Engineer: The target is a DprA winged helix domain-containing protein from Chloroflexota, possibly a single domain of it: MPRREWSRPFPEIKAQILRVLQTDTAHSSDTLVQATGLPFEDVISALRMLRHSGELDFEPEWAGEGVMSAAHNVRLREPNPSSQDH

The starting minibinder is: EIYVYDYEEALDAIYGLIEKGKNADILIYADMTVDDFYAIIEDLRKYFLYDVEILSVRIEEENGKKNSVFKIKVSDGGKEVILTIKLLKLNQ

This is the structural model for those sequences.
């Protein structure tokens, strides 16, 4: 079973992505890679997981094989107090 | 109950359950071996920095087939979940 290697602990990746999203309002996976300096695969995987958990949202772009190649309109899902429990 | 087919699905499911704060014992059927599952546990500890406690391990026999069943507690220091993982693949 292929394992995923992260360049650093996930909480650090998550914190960097969320910090950028709190500072600026318009982001994609590409601008998040540029702003954080994180590897593309770390950003893409983290965005997928954070959307799955309900912490952020975006519109996915799929490659021809159904692999997510980009994320657009990345935004925090929990603007207080409008967050909902999932 | 949840069914996961690979490494990424298992991570997604476990991460989502902890972050949503589900308190119920959740049953996960995992299409992986015991060795694969220990790799999941290792990576939860190493990359996600979770505290993972194995509460019990038992063997269930069904139609002559033996499946390992793990009960684990996963915690981030505040939130925690109890998971029952039924492994569907035998070690090689």
């Amino acid at each position: 079973m292929p394992r995923r290697e992260w360049s650093r602990p996930f909480p650090e990746i998550k914190a960097q992505i969320l910090r950028v999203l709190q500072t600026d309002t318009a982001h994609s996976s590409d601008t998040l890679v540029q702003a954080t300096g994180l590897p593309f695969e770390d950003v893409i995987s983290a965005l997928r997981m954070l959307r799955h958990s309900g912490e952020l949202d975006f519109e996915p772009e799929w490659a021809g094989e159904g692999v997510m190649s980009a994320a657009h309109n990345v935004r925090l899902r929990e603007p207080n107090p409008s967050s909902q429990d999932h | 109950e949840i069914y996961v087919y690979d490494y990424e699905e298992a991570l997604d499911a476990i991460y989502g359950l902890i972050e949503k704060g589900k308190n119920a014992d959740i049953l996960i059927y995992a299409d992986m071996t015991v060795d694969d599952f220990y790799a999941i546990i290792e990576d939860l500890r190493k990359y996600f920095l979770y505290d993972v406690e194995i509460l019990s391990v038992r063997i269930e026999e069904e139609n002559g087939k033996k499946n390992s069943v793990f009960k684990i507690k996963v915690s981030d220091g505040g939130k925690e979940v109890i998971l029952t993982i039924k492994l569907l693949k035998l070690n090689q």

Analyst: All structures and outcomes here are computed predictions, and real binding may differ.

Engineer: The binder's K20, in helix 1, only grazes the target's S53. What is the net effect of K20L?

Analyst: A large predicted loss in binding. Leucine grazes S53 too, and the binder's Y7 loses contact with target R4. These small shifts don't explain the drop. The starting design remains the incumbent.

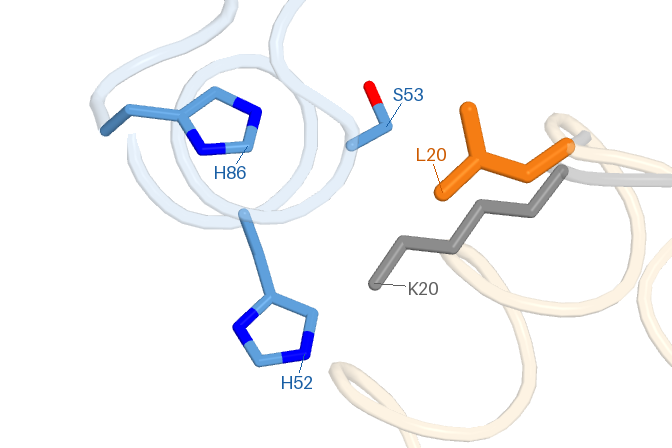
K20L beside target H52, S53 and H86, with the old side chain gray, the new one orange and target residues blue. Dashes in these pictures mark polar contacts in a single prediction; the text counts only contacts that most of the models share.

Engineer: The binder's loop residue L49 rests against target P9. Does L49N bring about stronger binding?

Analyst: No, modelled binding weakens. Asparagine only skims the target's P9 and P11. A polar amide probably suits the proline ring less well than leucine's hydrocarbon, so L49 stays.

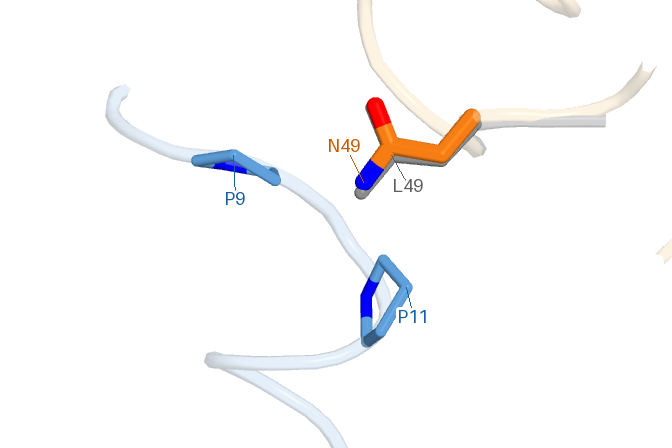
L49N with target P9 and P11.

Engineer: In binder helix 1, E19 forms a salt bridge with target K14 but lies near the similarly charged E55. True or false: E19H makes a weaker binder.

Analyst: False, it is predicted to bind more strongly. Histidine gives up the bridge, lies against E55 and hydrogen-bonds to target E78. Removing a negative charge from this acidic neighbourhood likely outweighs the lost bridge. This variant becomes the incumbent.

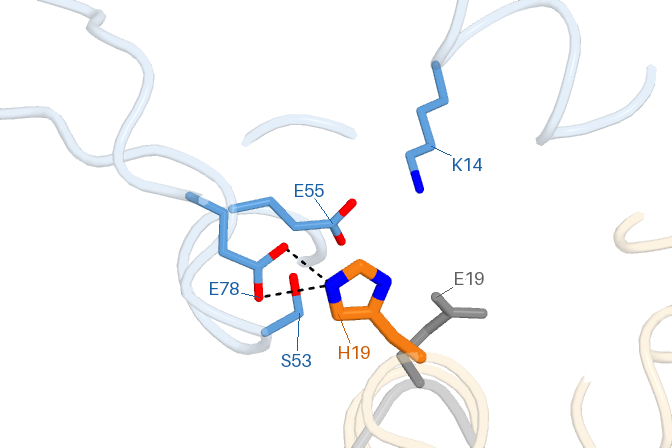
E19H with target K14, S53, E55 and E78.

Engineer: F48, in binder helix 2, nestles against the target's W6, F10 and M49. Is the F48Y variant a weaker or stronger partner?

Analyst: Much weaker, the prediction suggests. Tyrosine keeps all three contacts and adds a hydrogen bond to W6, but the binder's D12 loses its salt bridge to target R48, while binder E8 gains one to R4. The hydroxyl may be awkward to accommodate in so hydrophobic a spot. F48 stays.

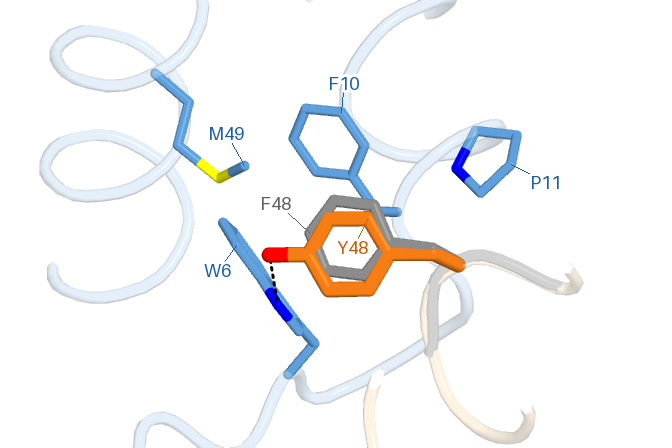
F48Y with target W6, F10, P11 and M49.

Engineer: M32, in a binder loop, just brushes target M1. How would M32V change engagement with the target?

Analyst: It is expected to weaken engagement sharply, so the incumbent stands. Valine makes no consistent target contact. Losing so faint a touch hardly explains the result; the shorter, branched side chain might disturb the binder's own structure.

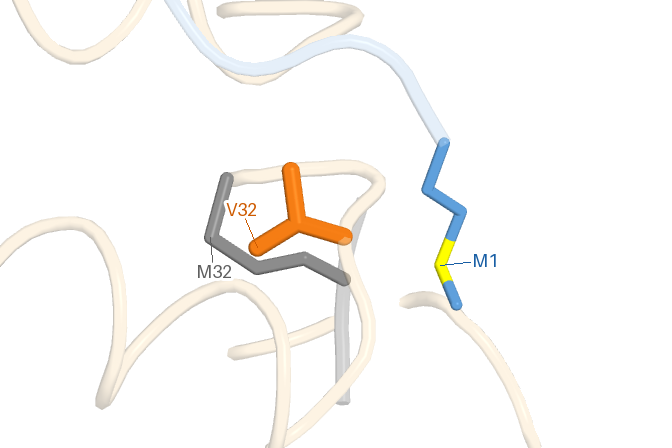
M32V with target M1.

Engineer: Y7, in binder helix 1, lies against target M1, R3 and R4 and hydrogen-bonds to the R4 backbone. Does Y7W make it bind better?

Analyst: No, it binds worse in the model. Tryptophan keeps only R3. Despite new contacts elsewhere, the binder's D36 leaves M1 and its E42 loses a salt bridge to R3. Tyrosine's size and hydroxyl seem to suit the target's N-terminal stretch better, and Y7 is retained.

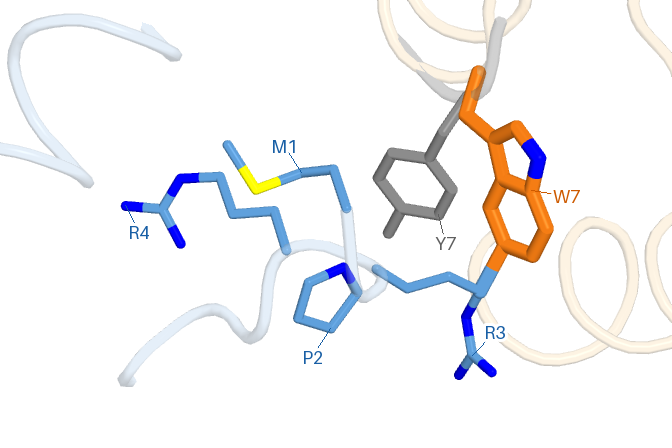
Y7W with target M1, P2, R3 and R4.

Engineer: Back to the binder's F48, against target W6, F10 and M49. What is the net effect of F48V?

Analyst: A large loss in computed binding. Valine only skirts the target's F10, P11 and M49 and no longer reaches W6. New helix 1 contacts with target R4 don't compensate. Taken with the tyrosine result, this suggests the site wants a full ring with no polar tip. The incumbent holds.

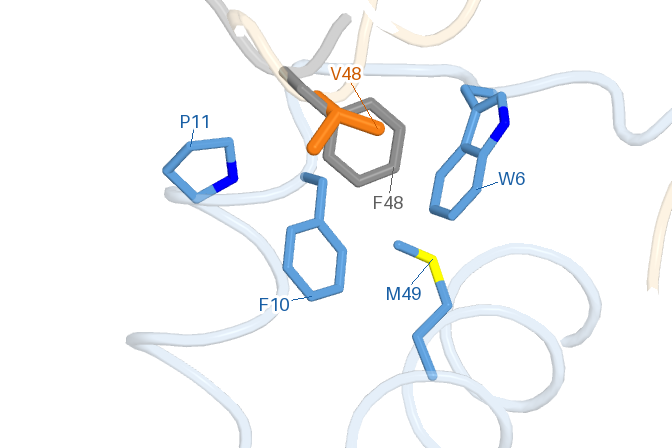
F48V with target W6, F10, P11 and M49.

Engineer: Y47, in binder helix 2, leans on target E5 and W6 and shares a backbone-to-backbone hydrogen bond with F10. Does Y47N give stronger binding?

Analyst: No, predicted binding weakens greatly, and Y47 stays. Asparagine retains W6 and the backbone bond but loses E5. The binder's E42 and D43 also lose their salt bridges to target R3. The broad ring probably helps hold this target loop against helix 2.

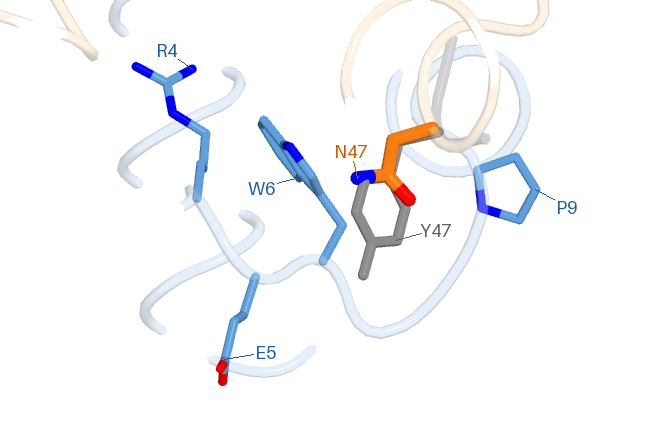
Y47N with target R4, E5, W6 and P9.

Engineer: E8, in binder helix 1, touches target R48 and forms a salt bridge with it. True or false: E8Q weakens binding.

Analyst: False, predicted binding becomes far stronger. Glutamine contacts the target's M1, S45 and R48, hydrogen-bonds to both the side chain and backbone of S45, and makes a backbone-to-backbone bond with M1. The binder's D6 now engages M1 too, while its Y7 shifts from M1 and R4 to P2. An amide can donate hydrogen bonds as well as accept them, which plausibly makes this network possible. The new incumbent carries E19H and E8Q.

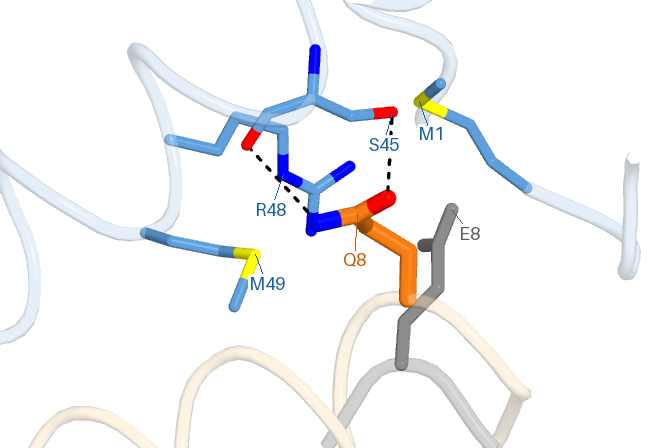
E8Q with target M1, S45, R48 and M49.

Engineer: The binder's Y7 now sits against target P2 and R3, with a hydrogen bond to W6. Is Y7R a weaker or stronger partner?

Analyst: Far weaker, by prediction, though the placement is too uncertain to describe new contacts. Arginine would trade a fitted ring for a positive charge near the target's R3 and R4, which may repel it. Y7 remains.

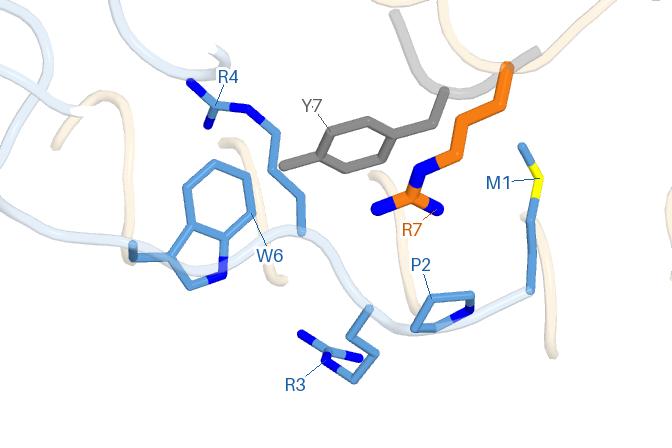
Y7R with target M1, P2, R3, R4 and W6.

Engineer: E9, in binder helix 1, makes only glancing contact with target R48. How would E9V change engagement?

Analyst: It weakens modelled engagement greatly and is dropped. Valine's contact with R48 is just as faint, but the binder's D6 and Y7 lose their hydrogen bonds to target M1 and W6. Valine's poor fit in helices, or the loss of negative charge near R48, could be responsible.

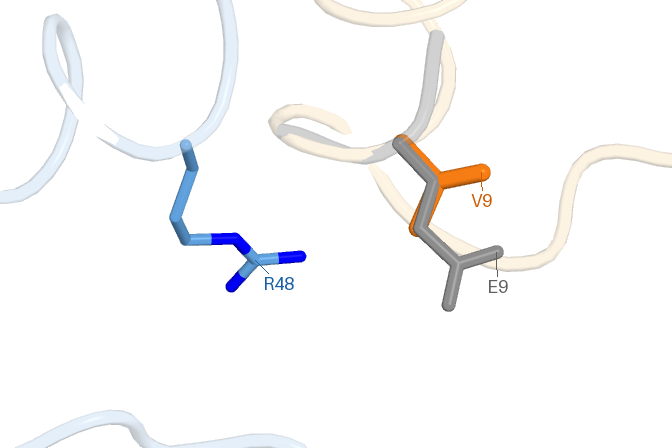
E9V with target R48.

Engineer: Y15, in binder helix 1, presses against target F10, M49, L50 and S53 and hydrogen-bonds to K14 and E55. Does Y15F bind better?

Analyst: No, predicted binding stays about the same. Phenylalanine keeps the ring's contacts and loses both hydrogen bonds, so the ring appears to do most of the work. The incumbent keeps Y15.

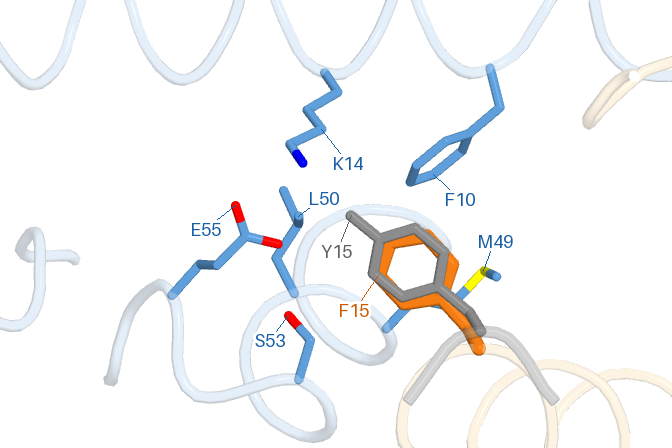
Y15F with target F10, K14, M49, L50, S53 and E55.

Engineer: Next are two replacements in binder helix 1, D12E and G16S. D12 contacts target R48, M49 and H52, with a salt bridge to R48, while G16 hardly reaches H52 and S53. What is their net effect?

Analyst: A net gain in predicted binding. E12 keeps the same partners and the bridge, S16 settles against S53, and the binder's L49 regains contact with target P9. Glutamate's reach may help, as may serine filling a small gap, but their contributions can't be separated. Both join the incumbent.

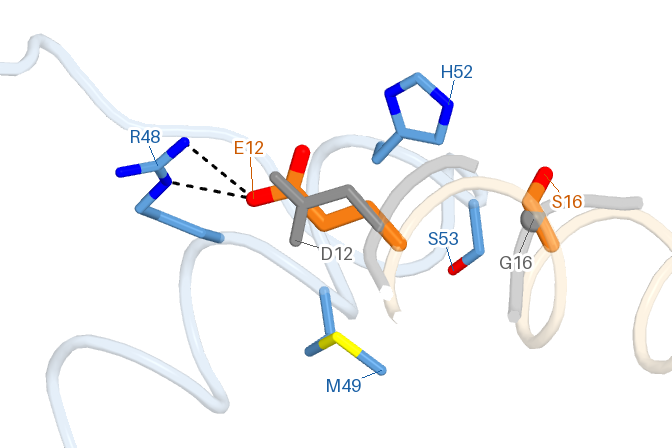
D12E and G16S with target R48, M49, H52 and S53.

Engineer: D6, in the binder loop before helix 1, touches target M1 and hydrogen-bonds to its backbone. Does D6P strengthen binding?

Analyst: No, computed binding weakens, so D6 stays. Proline has no lasting target contact, and the binder's L11 and K20 lose target W6 and S53, respectively. Aspartate likely helps anchor the target's N-terminus through a bond that proline's side chain can't make.

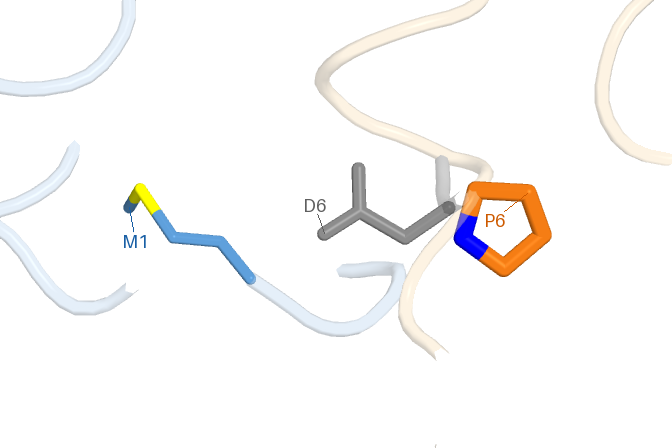
D6P with target M1.

Engineer: L11, in binder helix 1, meets target W6 and M49, and the binder's L49 meets P9 from its loop. True or false: L11I with L49I makes a weaker binder.

Analyst: True, much weaker in the prediction. I49 still meets P9, but I11 loses W6. The binder's D6 releases M1, and its Q8 loses the bond to the S45 backbone. Branching closer to the main chain may spoil the fit, though neither replacement can be blamed alone. Both leucines stay.

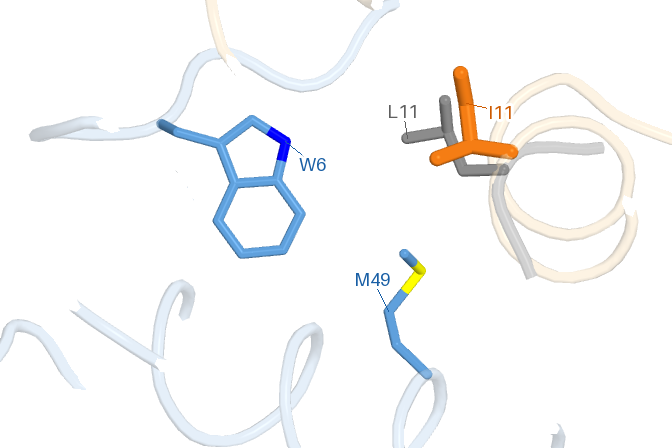
L11I with target W6 and M49.

Engineer: The binder's F48 still sits against target W6, F10 and M49. On this incumbent, is F48Y a weaker or stronger partner?

Analyst: Again, it is predicted to be much weaker and isn't kept. Tyrosine holds those contacts and hydrogen-bonds to W6, yet the binder's D6 and Q8 lose their bonds to the backbones of target M1 and S45, and its Y7 leaves P2. Accommodating the hydroxyl seems to unsettle contacts elsewhere.

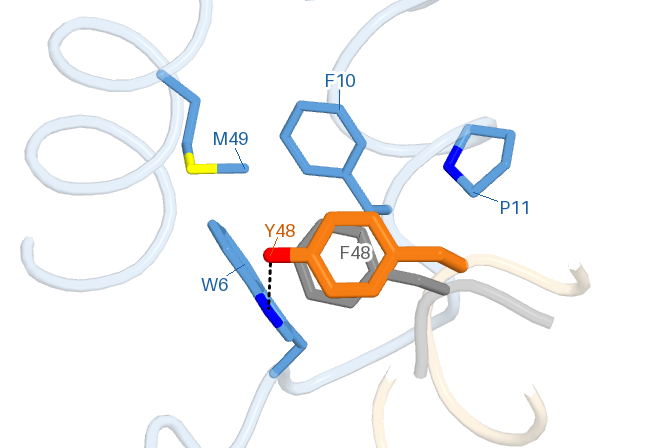
F48Y with target W6, F10, P11 and M49.

Engineer: Which design comes out best overall?

Analyst: The one carrying E8Q, D12E, G16S and E19H. It is predicted to bind far better than the start, with a confidently modelled interface: EIYVYDYQEALEAIYSLIHKGKNADILIYADMTVDDFYAIIEDLRKYFLYDVEILSVRIEEENGKKNSVFKIKVSDGGKEVILTIKLLKLNQ

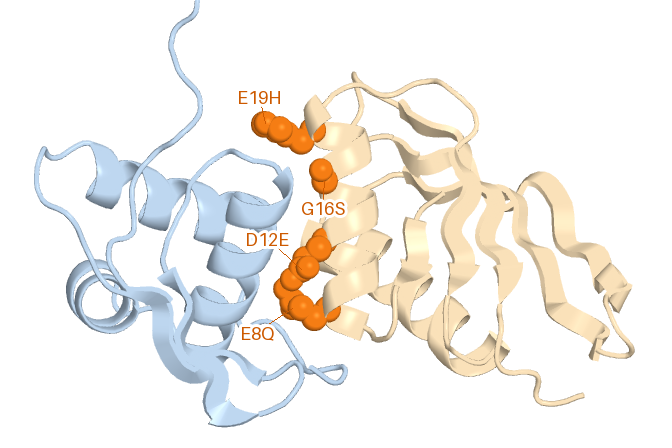
The whole final complex, with the target pale blue, the binder pale orange and side chains that differ from the start as orange spheres.

Engineer: What does this target want from a binder?

Analyst: The predictions favor hydrophobic side chains around the target's W6, F10 and M49: phenylalanine at binder position 48, leucine at 11, and an aromatic ring at 15, where the hydroxyl is optional. Along the target's N-terminal stretch they favor binder D6, Y7, Y47 and L49, with D43 pairing with target R3.

On binder helix 1, they favor a neutral amide at 8 for target S45, and histidine over an acid at 19 near target E55. E12 and S16 are favored as a pair, facing target R48 and S53.

They argue against shrinking F48 or adding a hydroxyl to it, tryptophan or arginine at 7, asparagine at 47 or 49, proline at 6, and the paired isoleucines at 11 and 49. Even lightly touching positions need care, since hydrophobic replacements of the binder's E9, K20 and M32 each bring a large predicted loss.